Shaping a nanobody loop against a bacterial toxin

The surface covered by the binder lay near the N-terminus of the target, where a strand and neighboring helices presented hydrophobic side chains bordered by polar and charged ones. The target was a bacterial cytotoxic translational repressor from a toxin-antitoxin stability system, and the binder was a nanobody (VHH).

Target sequence: MNWTIKITNKAAKQVDKLPKSAKATLLLLLRDIERNGPSTSGSWKNYGKLKGMIGDKRHCHLMKGKPTYVCCWEVIDKQVKLIEVYYVGTHEKAPY

Starting nanobody: QVQLQESGGGLVQAGESLRLSCAASGGTSSLNAMGWFRQAPGKEREFVASINLRNGDTYAMDFVKGRFTISRDNSKNTLYLQMNSLKPEDTAVYYCAAGRKALFLMLLSMYDYWGQGTQVTVSS

This is the structural model for those sequences.
């Protein structure tokens, strides 16, 4: 059963500003989440839950380097299989 | 509300061609993407091909490249899928989809509106 991915307007604009390689990695990440859910394991670097935050928020690195790019999303509802991407950008400015 | 109606499906023999049509109506000025997905029995719905309505860029899966061509009629809000050299594994219900954002056109989640589907059956 496929998961539904929502992207906030802010995050969508941030996607437009990504380097080509980070955007390509983001597509692969979101396709994997859509098919297999947000508990993508092992094959994604620096994937993890964000502790100390309200809600089930997770992140994944899209590209290492200077700067490092990350994607942050929240698992909104596991029963209806919904996640929302709320940040795509540099690690330095990430909301965690 | 945007409505999508597919047509052109049917039964054909392997190696033959079909052209699918998808007519869009109702509020179509808000659309930035259209595409085709398919679903075979017992499988998940999968991306076939799409077009960015603003710049004309097209995207297609490797398994259909060279055989399927997506296009549109600008004057009629109609999307086409030309399917050549059909194989039995192309048998599926084909869905037209449209979205308000042209972001990641391979993802089902980026499409807000869906047609009822048209059956394509390819016999050997």
């Amino acid at each position: 059963m496929n998961w539904t991915i929502k992207i906030t307007n802010k995050a969508a604009k941030q996607v437009d500003k990504l380097p080509k390689s980070a955007k390509a990695t983001l597509l692969l990440l979101l396709r994997d989440i859509e098919r297999n859910g947000p508990s993508t394991s092992g094959s994604w670097k620096n994937y993890g839950k964000l502790k100390g935050m309200i809600g089930d928020k997770r992140h994944c690195h899209l590209m290492k380097g200077k700067p490092t790019y990350v994607c942050c999303w929240e698992v909104i509802d596991k029963q209806v299989k919904l996640i929302e991407v709320y940040y795509v950008g540099t690690h330095e400015k990430a909301p965690y | 509300q945007v409505q999508l109606q597919e047509s052109g499906g049917g039964l054909v023999q392997a190696g033959e061609s079909l052209r699918l049509s998808c007519a869009a109506s109702g509020g179509t000025s808000s659309l930035n993407a259209m595409g085709w997905f398919r679903q075979a029995p017992g499988k998940e719905r999968e991306f076939v091909a799409s077009i960015n309505l603003r710049n004309g860029d097209t995207y297609a899966m490797d398994f259909v490249k060279g055989r399927f061509t997506i296009s549109r009629d600008n004057s009629k809000n109609t999307l086409y899928l030309q399917m050549n050299s059909l194989k039995p594994e192309d048998t599926a219900v084909y869905y037209c989809a449209a979205g308000r954002k042209a972001l990641f056109l391979m993802l089902l989640s980026m499409y807000d509106y869906w047609g009822q589907g048209t059956q394509v059956t390819v016999s050997s």

All structures and outcomes were computed rather than measured, with each effect judged by comparing predicted interfaces. Numbering ran sequentially along each chain, without an antibody scheme. Residues numbered above 100 in what follows belonged to the binder's CDR3 loop, and all others were the target's unless assigned to the nanobody framework.

At the start, CDR3 supplied most of the interface. Leu103, Phe104, Met106 and Leu107 faced the target's helices, while Ser109 and Met110 met its strand. In the framework, Glu44 hydrogen-bonded to the backbone of the target's Met1, and Met61 touched the target's Arg31. Each candidate was compared with the template, meaning the best design so far.

The first candidate, F104L/M106W, had much weaker predicted binding than the starting design. Phe104 had lain among Ile7, Val15, Lys23, Leu26, Leu27 and Leu30, and Met106 against Arg31. Leucine may have underfilled that largely hydrophobic patch, or tryptophan may have been too bulky beside Arg31. The candidate could not be placed reliably on the target, so its new contacts were unknown.

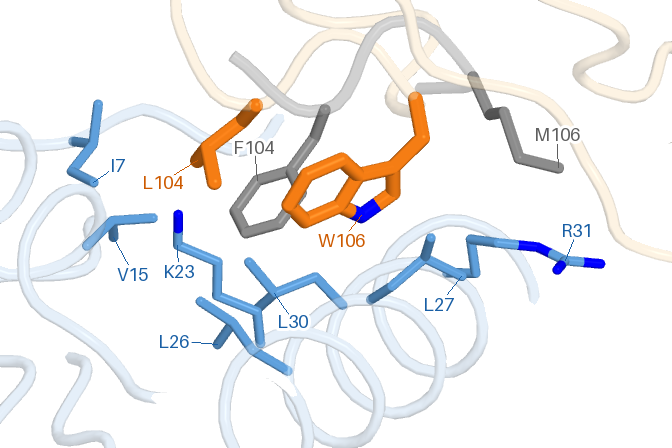
F104L/M106W is shown near Val15, Leu27, Leu30 and Arg31, with old side chains gray, new ones orange and target residues blue. Each close-up shows one of several predicted models, with close polar atoms joined by dashes; a bond that most other predictions lack is treated as absent in the text.

With L103T/S109G, predicted binding was also far weaker. Leu103 had covered Ala12 and Val15, and Ser109 had hydrogen-bonded to Glu34 and the Ile5 backbone. Threonine offered less nonpolar surface and glycine had no hydroxyl, but without a dependable model of the complex, neither loss could be singled out.

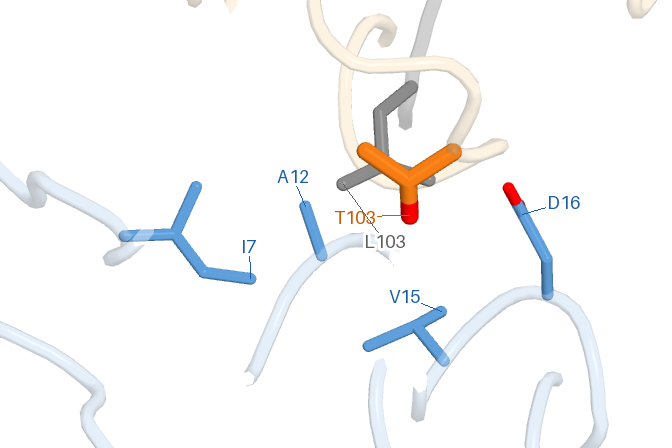
L103T is shown beside Ile7, Ala12, Val15 and Asp16.

L108H/S109N weakened predicted binding sharply. Leu108 had rested against Glu34 and bonded to it through its own backbone, next to the hydrogen bonds of Ser109. Histidine and asparagine can both form such bonds, yet no convincing complex emerged, perhaps because their shapes did not suit this stretch of the loop.

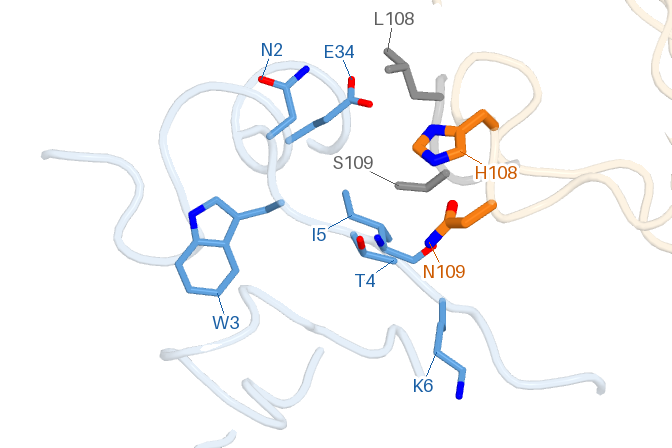
L108H/S109N is shown near Asn2, Thr4, Ile5 and Glu34.

Next came L103N/F104W/L108P, for which predicted binding was much weaker and the placement uncertain. Asparagine put a polar amide where leucine had met Ala12 and Val15, tryptophan enlarged the ring facing Leu27 and Leu30, and proline removed a backbone NH near Glu34. Any of these could have contributed.

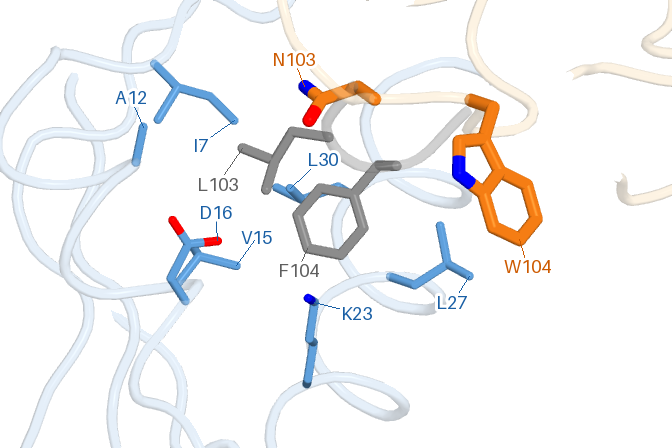
L103N/F104W, laid onto the template's pose, is shown near Ala12, Val15, Leu27 and Leu30.

F104V/M110R gave far weaker predicted binding too. Valine was probably too short to span the patch from Val15 to Leu30 as phenylalanine had, and arginine brought a charge where Met110 had touched nonpolar Ile7. With no trustworthy arrangement to inspect, both explanations remained inferences.

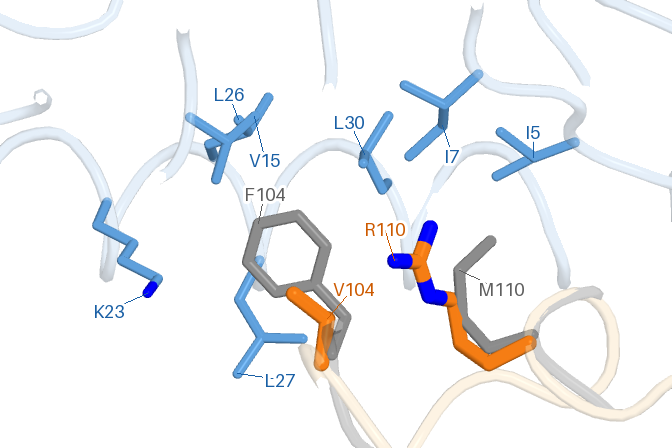
F104V/M110R, superimposed on the template's pose, is shown near Ile7, Val15, Leu26 and Leu30.

For K101R/L103F/L108F, predicted binding was stronger. Lys101 had only grazed Ile7 and Asn9, whereas Arg101 hydrogen-bonded to Asn9 and the Ile7 backbone and lay against Ile7 and Ala12. Arginine's broad guanidinium group is well suited to bridging polar partners in this way. Phe103 kept the contacts with Ala12 and Val15 and extended to Ile7, while Phe108 retained the backbone bond to Glu34 and reached Asn2.

Elsewhere, Met106 gained contact with Leu27, and framework Met61 lost contact with the target's Arg31. Fuller coverage around Ile7 plausibly helped, although the mutations were not tested separately. This candidate became the template, carrying all three forward.

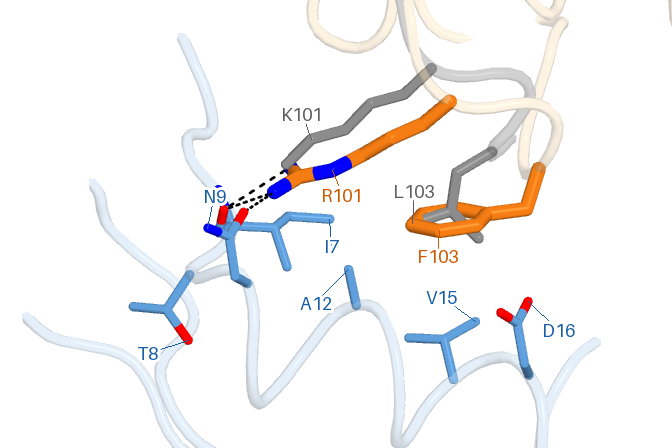
K101R/L103F is shown with Ile7, Asn9, Ala12 and Val15.

On this template, F104I/S109R made predicted binding much weaker. Isoleucine was hydrophobic but lacked the flat ring that had met Val15, Lys23, Leu26, Leu27 and Leu30. Arginine might have paired with Glu34, but it was far larger than the serine that had fitted between Glu34 and Ile5. No settled complex was obtained.

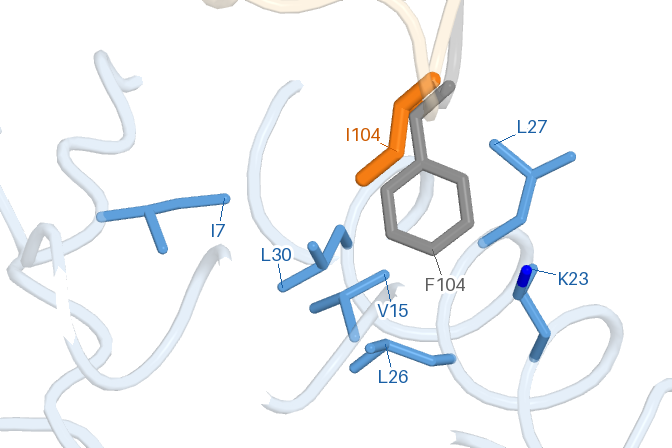
F104I, laid onto the template's pose, is shown among Val15, Lys23, Leu26, Leu27 and Leu30.

Predicted binding fell steeply with R101W/L107F/S109A, and the binder's position became unclear. Tryptophan could hardly reproduce the bonds from Arg101 to Ile7 and Asn9, and alanine lacked the hydroxyl of Ser109. Phenylalanine may also have crowded the helix where Leu107 had sat against Leu27, Leu30, Arg31 and Glu34.

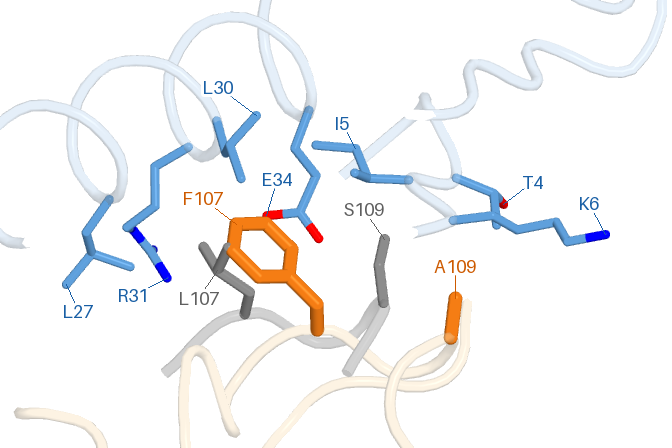
L107F/S109A is shown near Ile5, Leu27, Leu30, Arg31 and Glu34.

F108P/S109G made predicted binding stronger. The hydrogen bonds from these positions to Ile5 and Glu34 disappeared, leaving Pro108 just brushing Glu34 and Gly109 only lightly touching Thr4, Ile5 and Lys6. Leu107 also lost its contact with Glu34. In exchange, Met110 reached Lys6, and framework Glu44 settled against the target's Asn2.

These contacts did not readily explain the gain. Proline followed by glycine often favors a tight turn, so the pair may have helped shape the loop. Each had appeared separately in a much weaker candidate, which showed how hard it was to judge a mutation apart from its companions. Both were kept in the new template.

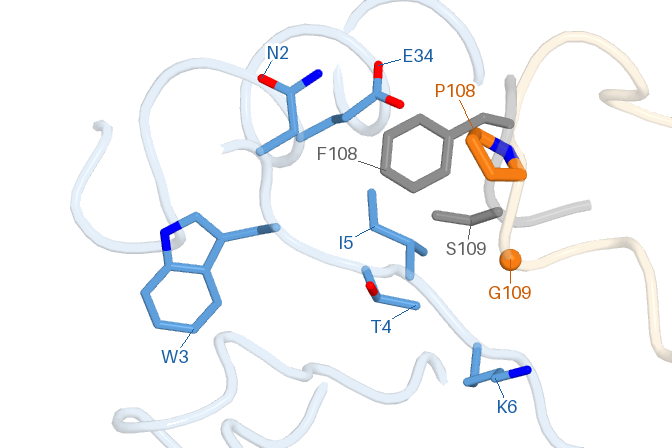
F108P/S109G is shown beside Asn2, Thr4, Ile5, Lys6 and Glu34.

The candidate F103P/M106L/M110L was predicted to bind much more weakly than this template. Proline removed the ring covering Ile7, Ala12 and Val15 and restricted the backbone. The leucines replaced flexible methionines that had touched Arg31 from position 106, and Lys6 and Ile7 from position 110. No reliable fit was found to distinguish these effects.

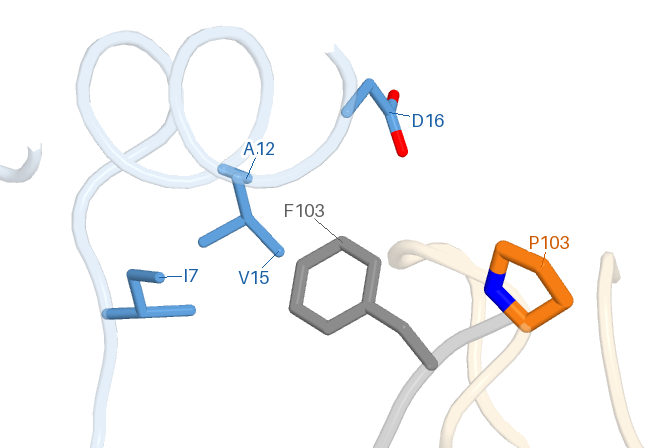
F103P, placed on the template's pose, is shown near Ile7, Ala12, Val15 and Asp16.

Far weaker predicted binding followed M106I/L107Y/G109A, with no credible placement. Branched isoleucine may have fitted poorly against Arg31, and tyrosine added bulk and a hydroxyl where Leu107 had met Leu27, Leu30 and Arg31. Even alanine's methyl group could have disturbed a turn that relied on glycine.

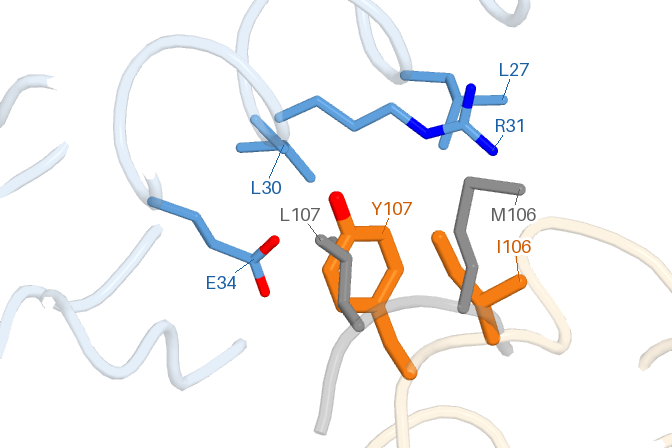
M106I/L107Y is shown facing Leu27, Leu30, Arg31 and Glu34.

F103L/F104I/G109P left predicted binding much weaker and the complex poorly defined. Leucine had been accommodated at position 103 in the starting design, but here both rings around Val15 were removed together, and a rigid proline replaced glycine beside the strand. Hydrophobic character alone was apparently not enough.

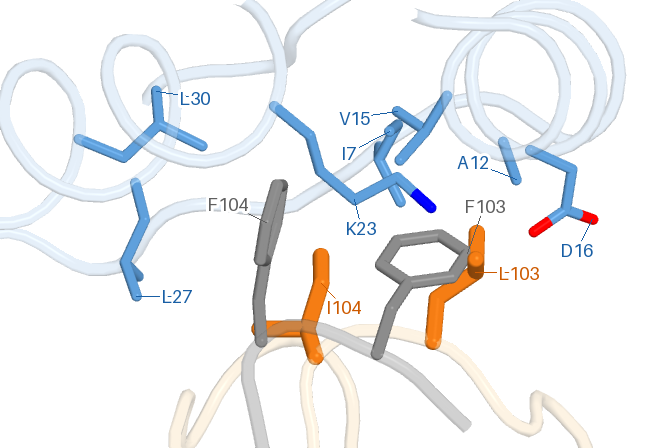
F103L/F104I, overlaid on the template's pose, is shown near Ile7, Val15, Leu27 and Leu30.

With P108L/G109T, predicted binding dropped greatly, and the binder found no clear position. Pro108 and Gly109 had made only faint contact with Glu34 and the strand, so lost contacts were an unlikely cause. Since leucine was the original residue at 108, suspicion fell on branched threonine or on the loss of the proline-glycine pair as a unit.

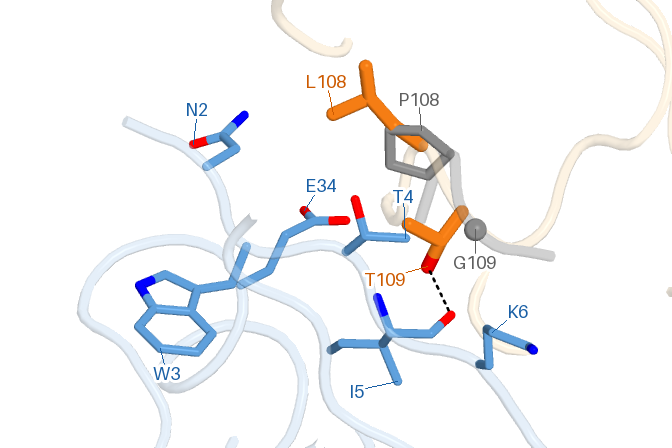
P108L/G109T is shown near Thr4, Ile5, Lys6 and Glu34.

F103Y/F104Y/L107R was much weaker in predicted binding. The rings were retained, but hydroxyls and a charge were introduced where the template had covered Ile7, Val15, Leu27 and Leu30. Burying polar groups without partners is costly, and Arg107 might also have been repelled by Arg31, though the model was too uncertain to show either effect.

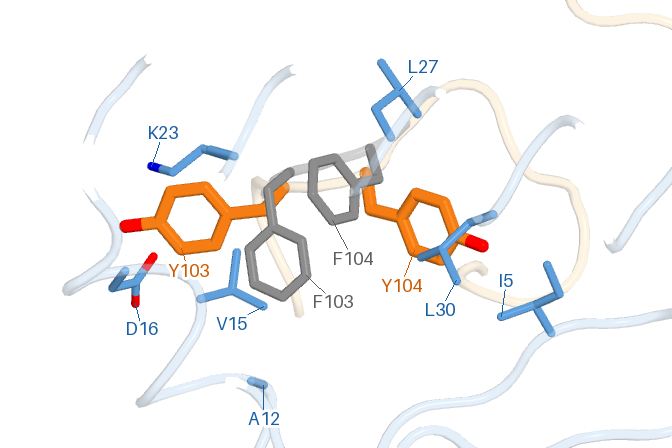
F103Y/F104Y, laid onto the template's pose, is shown near Ala12, Val15, Leu27 and Leu30.

Predicted binding was again far weaker for F103Y/F104V/G109F, which had no dependable placement. Tyrosine added polarity near Ala12 and Val15, valine shortened the side chain facing Leu26, Leu27 and Leu30, and phenylalanine put a large ring where glycine had skimmed the strand. Extra bulk at one site did not appear to compensate for its loss at another.

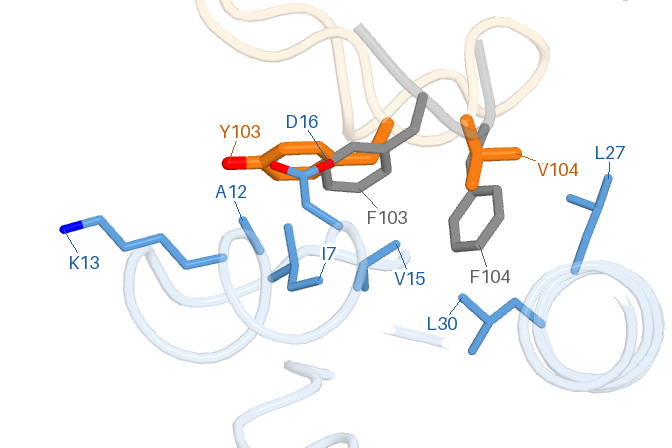
F103Y/F104V, set on the template's pose, is shown near Ile7, Val15, Leu27 and Leu30.

F103D/F104W greatly weakened predicted binding. Aspartate replaced a ring against Ile7, Ala12 and Val15 with a negative charge, not far from the target's Asp16. Tryptophan may have overfilled the space occupied by Phe104, but the uncertain structure left its part unresolved.

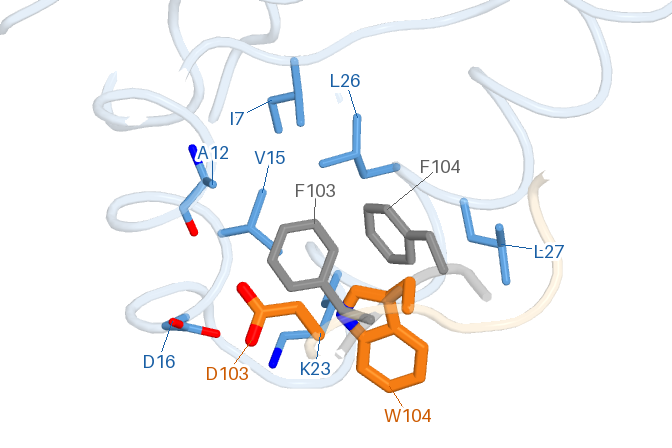
F103D/F104W, superimposed on the template's pose, is shown near Val15, Asp16, Leu26 and Leu27.

R101E/F103D/P108I produced much weaker predicted binding and no well-defined complex. Glutamate could not donate hydrogen bonds as Arg101 had around Ile7 and Asn9, and aspartate again faced a nonpolar patch. Isoleucine also removed the backbone constraint that proline had supplied near Glu34.

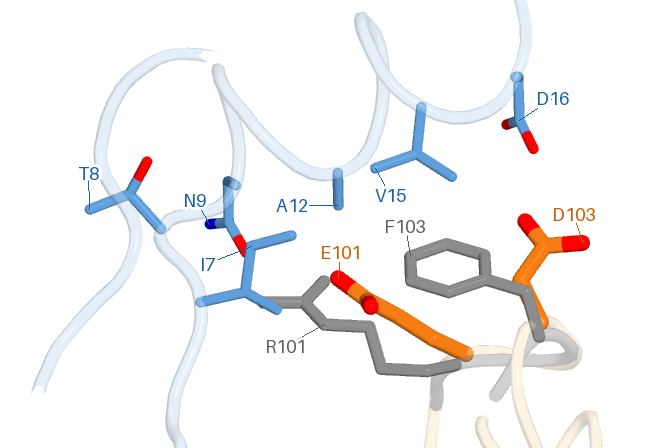
R101E/F103D, laid onto the template's pose, is shown near Ile7, Asn9, Ala12 and Asp16.

For F103Y/L107Y, predicted binding was far weaker even though Phe104 and the proline-glycine pair were untouched. No reliable contacts could be read, but the result suggested that at least one site, Ile7 and Val15 opposite position 103 or Leu27 and Leu30 opposite position 107, accommodated tyrosine poorly.

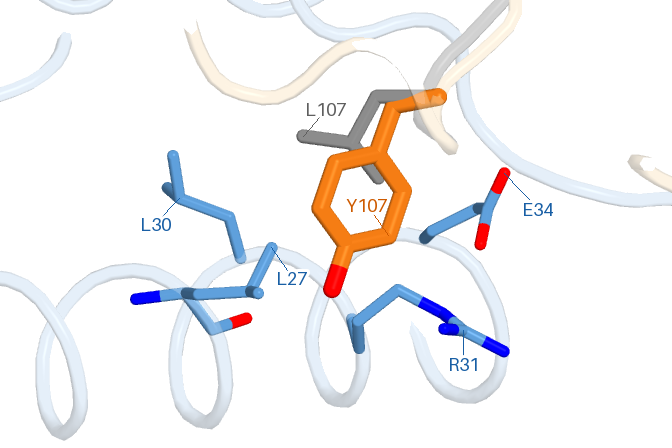
L107Y, placed on the template's pose, is shown against Leu27, Leu30, Arg31 and Glu34.

R101W/G109D led to much weaker predicted binding, with the binder's placement in doubt. Tryptophan replaced the arginine that had bonded to Asn9 and the Ile7 backbone. Aspartate took away glycine's flexibility and brought a negative charge near Glu34. Either change might have been enough.

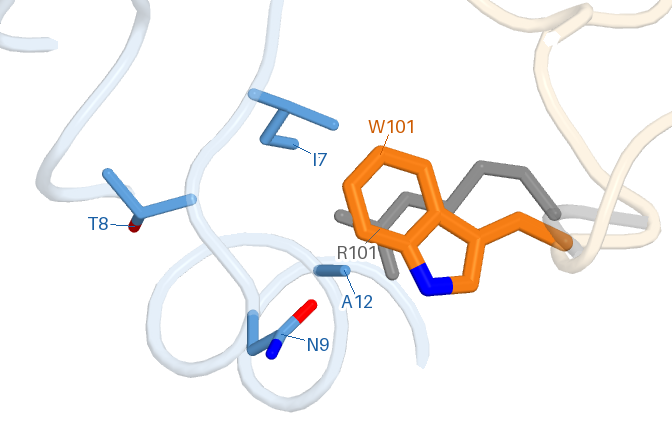
R101W, overlaid on the template's pose, is shown beside Ile7, Thr8, Asn9 and Ala12.

The best design overall was the template established by F108P/S109G, which differed from the start by K101R/L103F/L108P/S109G. Its predicted binding was much stronger than that of the starting nanobody, although its modelled interface was only moderately confident.

Final nanobody: QVQLQESGGGLVQAGESLRLSCAASGGTSSLNAMGWFRQAPGKEREFVASINLRNGDTYAMDFVKGRFTISRDNSKNTLYLQMNSLKPEDTAVYYCAAGRRAFFLMLPGMYDYWGQGTQVTVSS

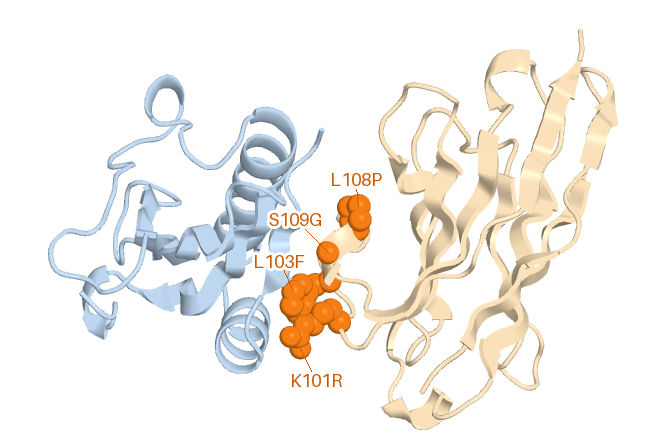
The whole final complex is shown with the target pale blue, the binder pale orange and the side chains that differ from the start as orange spheres.

Taken together, the predictions favored a hydrophobic CDR3 face with polar anchors at its edges. Phe103 covered Ile7, Ala12 and Val15, while Phe104 met Val15, Lys23, Leu26, Leu27 and Leu30. Leu107 suited the surface around Leu27, Leu30 and Arg31, and flexible methionines at 106 and 110 lay against Arg31 and against Lys6 and Ile7, respectively. The anchors were Arg101, bonding to Asn9 and the Ile7 backbone, and framework Glu44, bonding to the backbone of the target's Met1 and Asn2. At 108 and 109, proline and glycine were favored over residues that hydrogen-bonded to Glu34, perhaps for the loop shape they allowed.

The predictions argued against polar or charged residues on the hydrophobic face, any replacement tried for Phe104, aromatic or charged residues at 107, tryptophan or glutamate at 101, and breaking up the proline-glycine pair. Because every candidate combined mutations, these preferences were firmer as a pattern than as rules for any single position.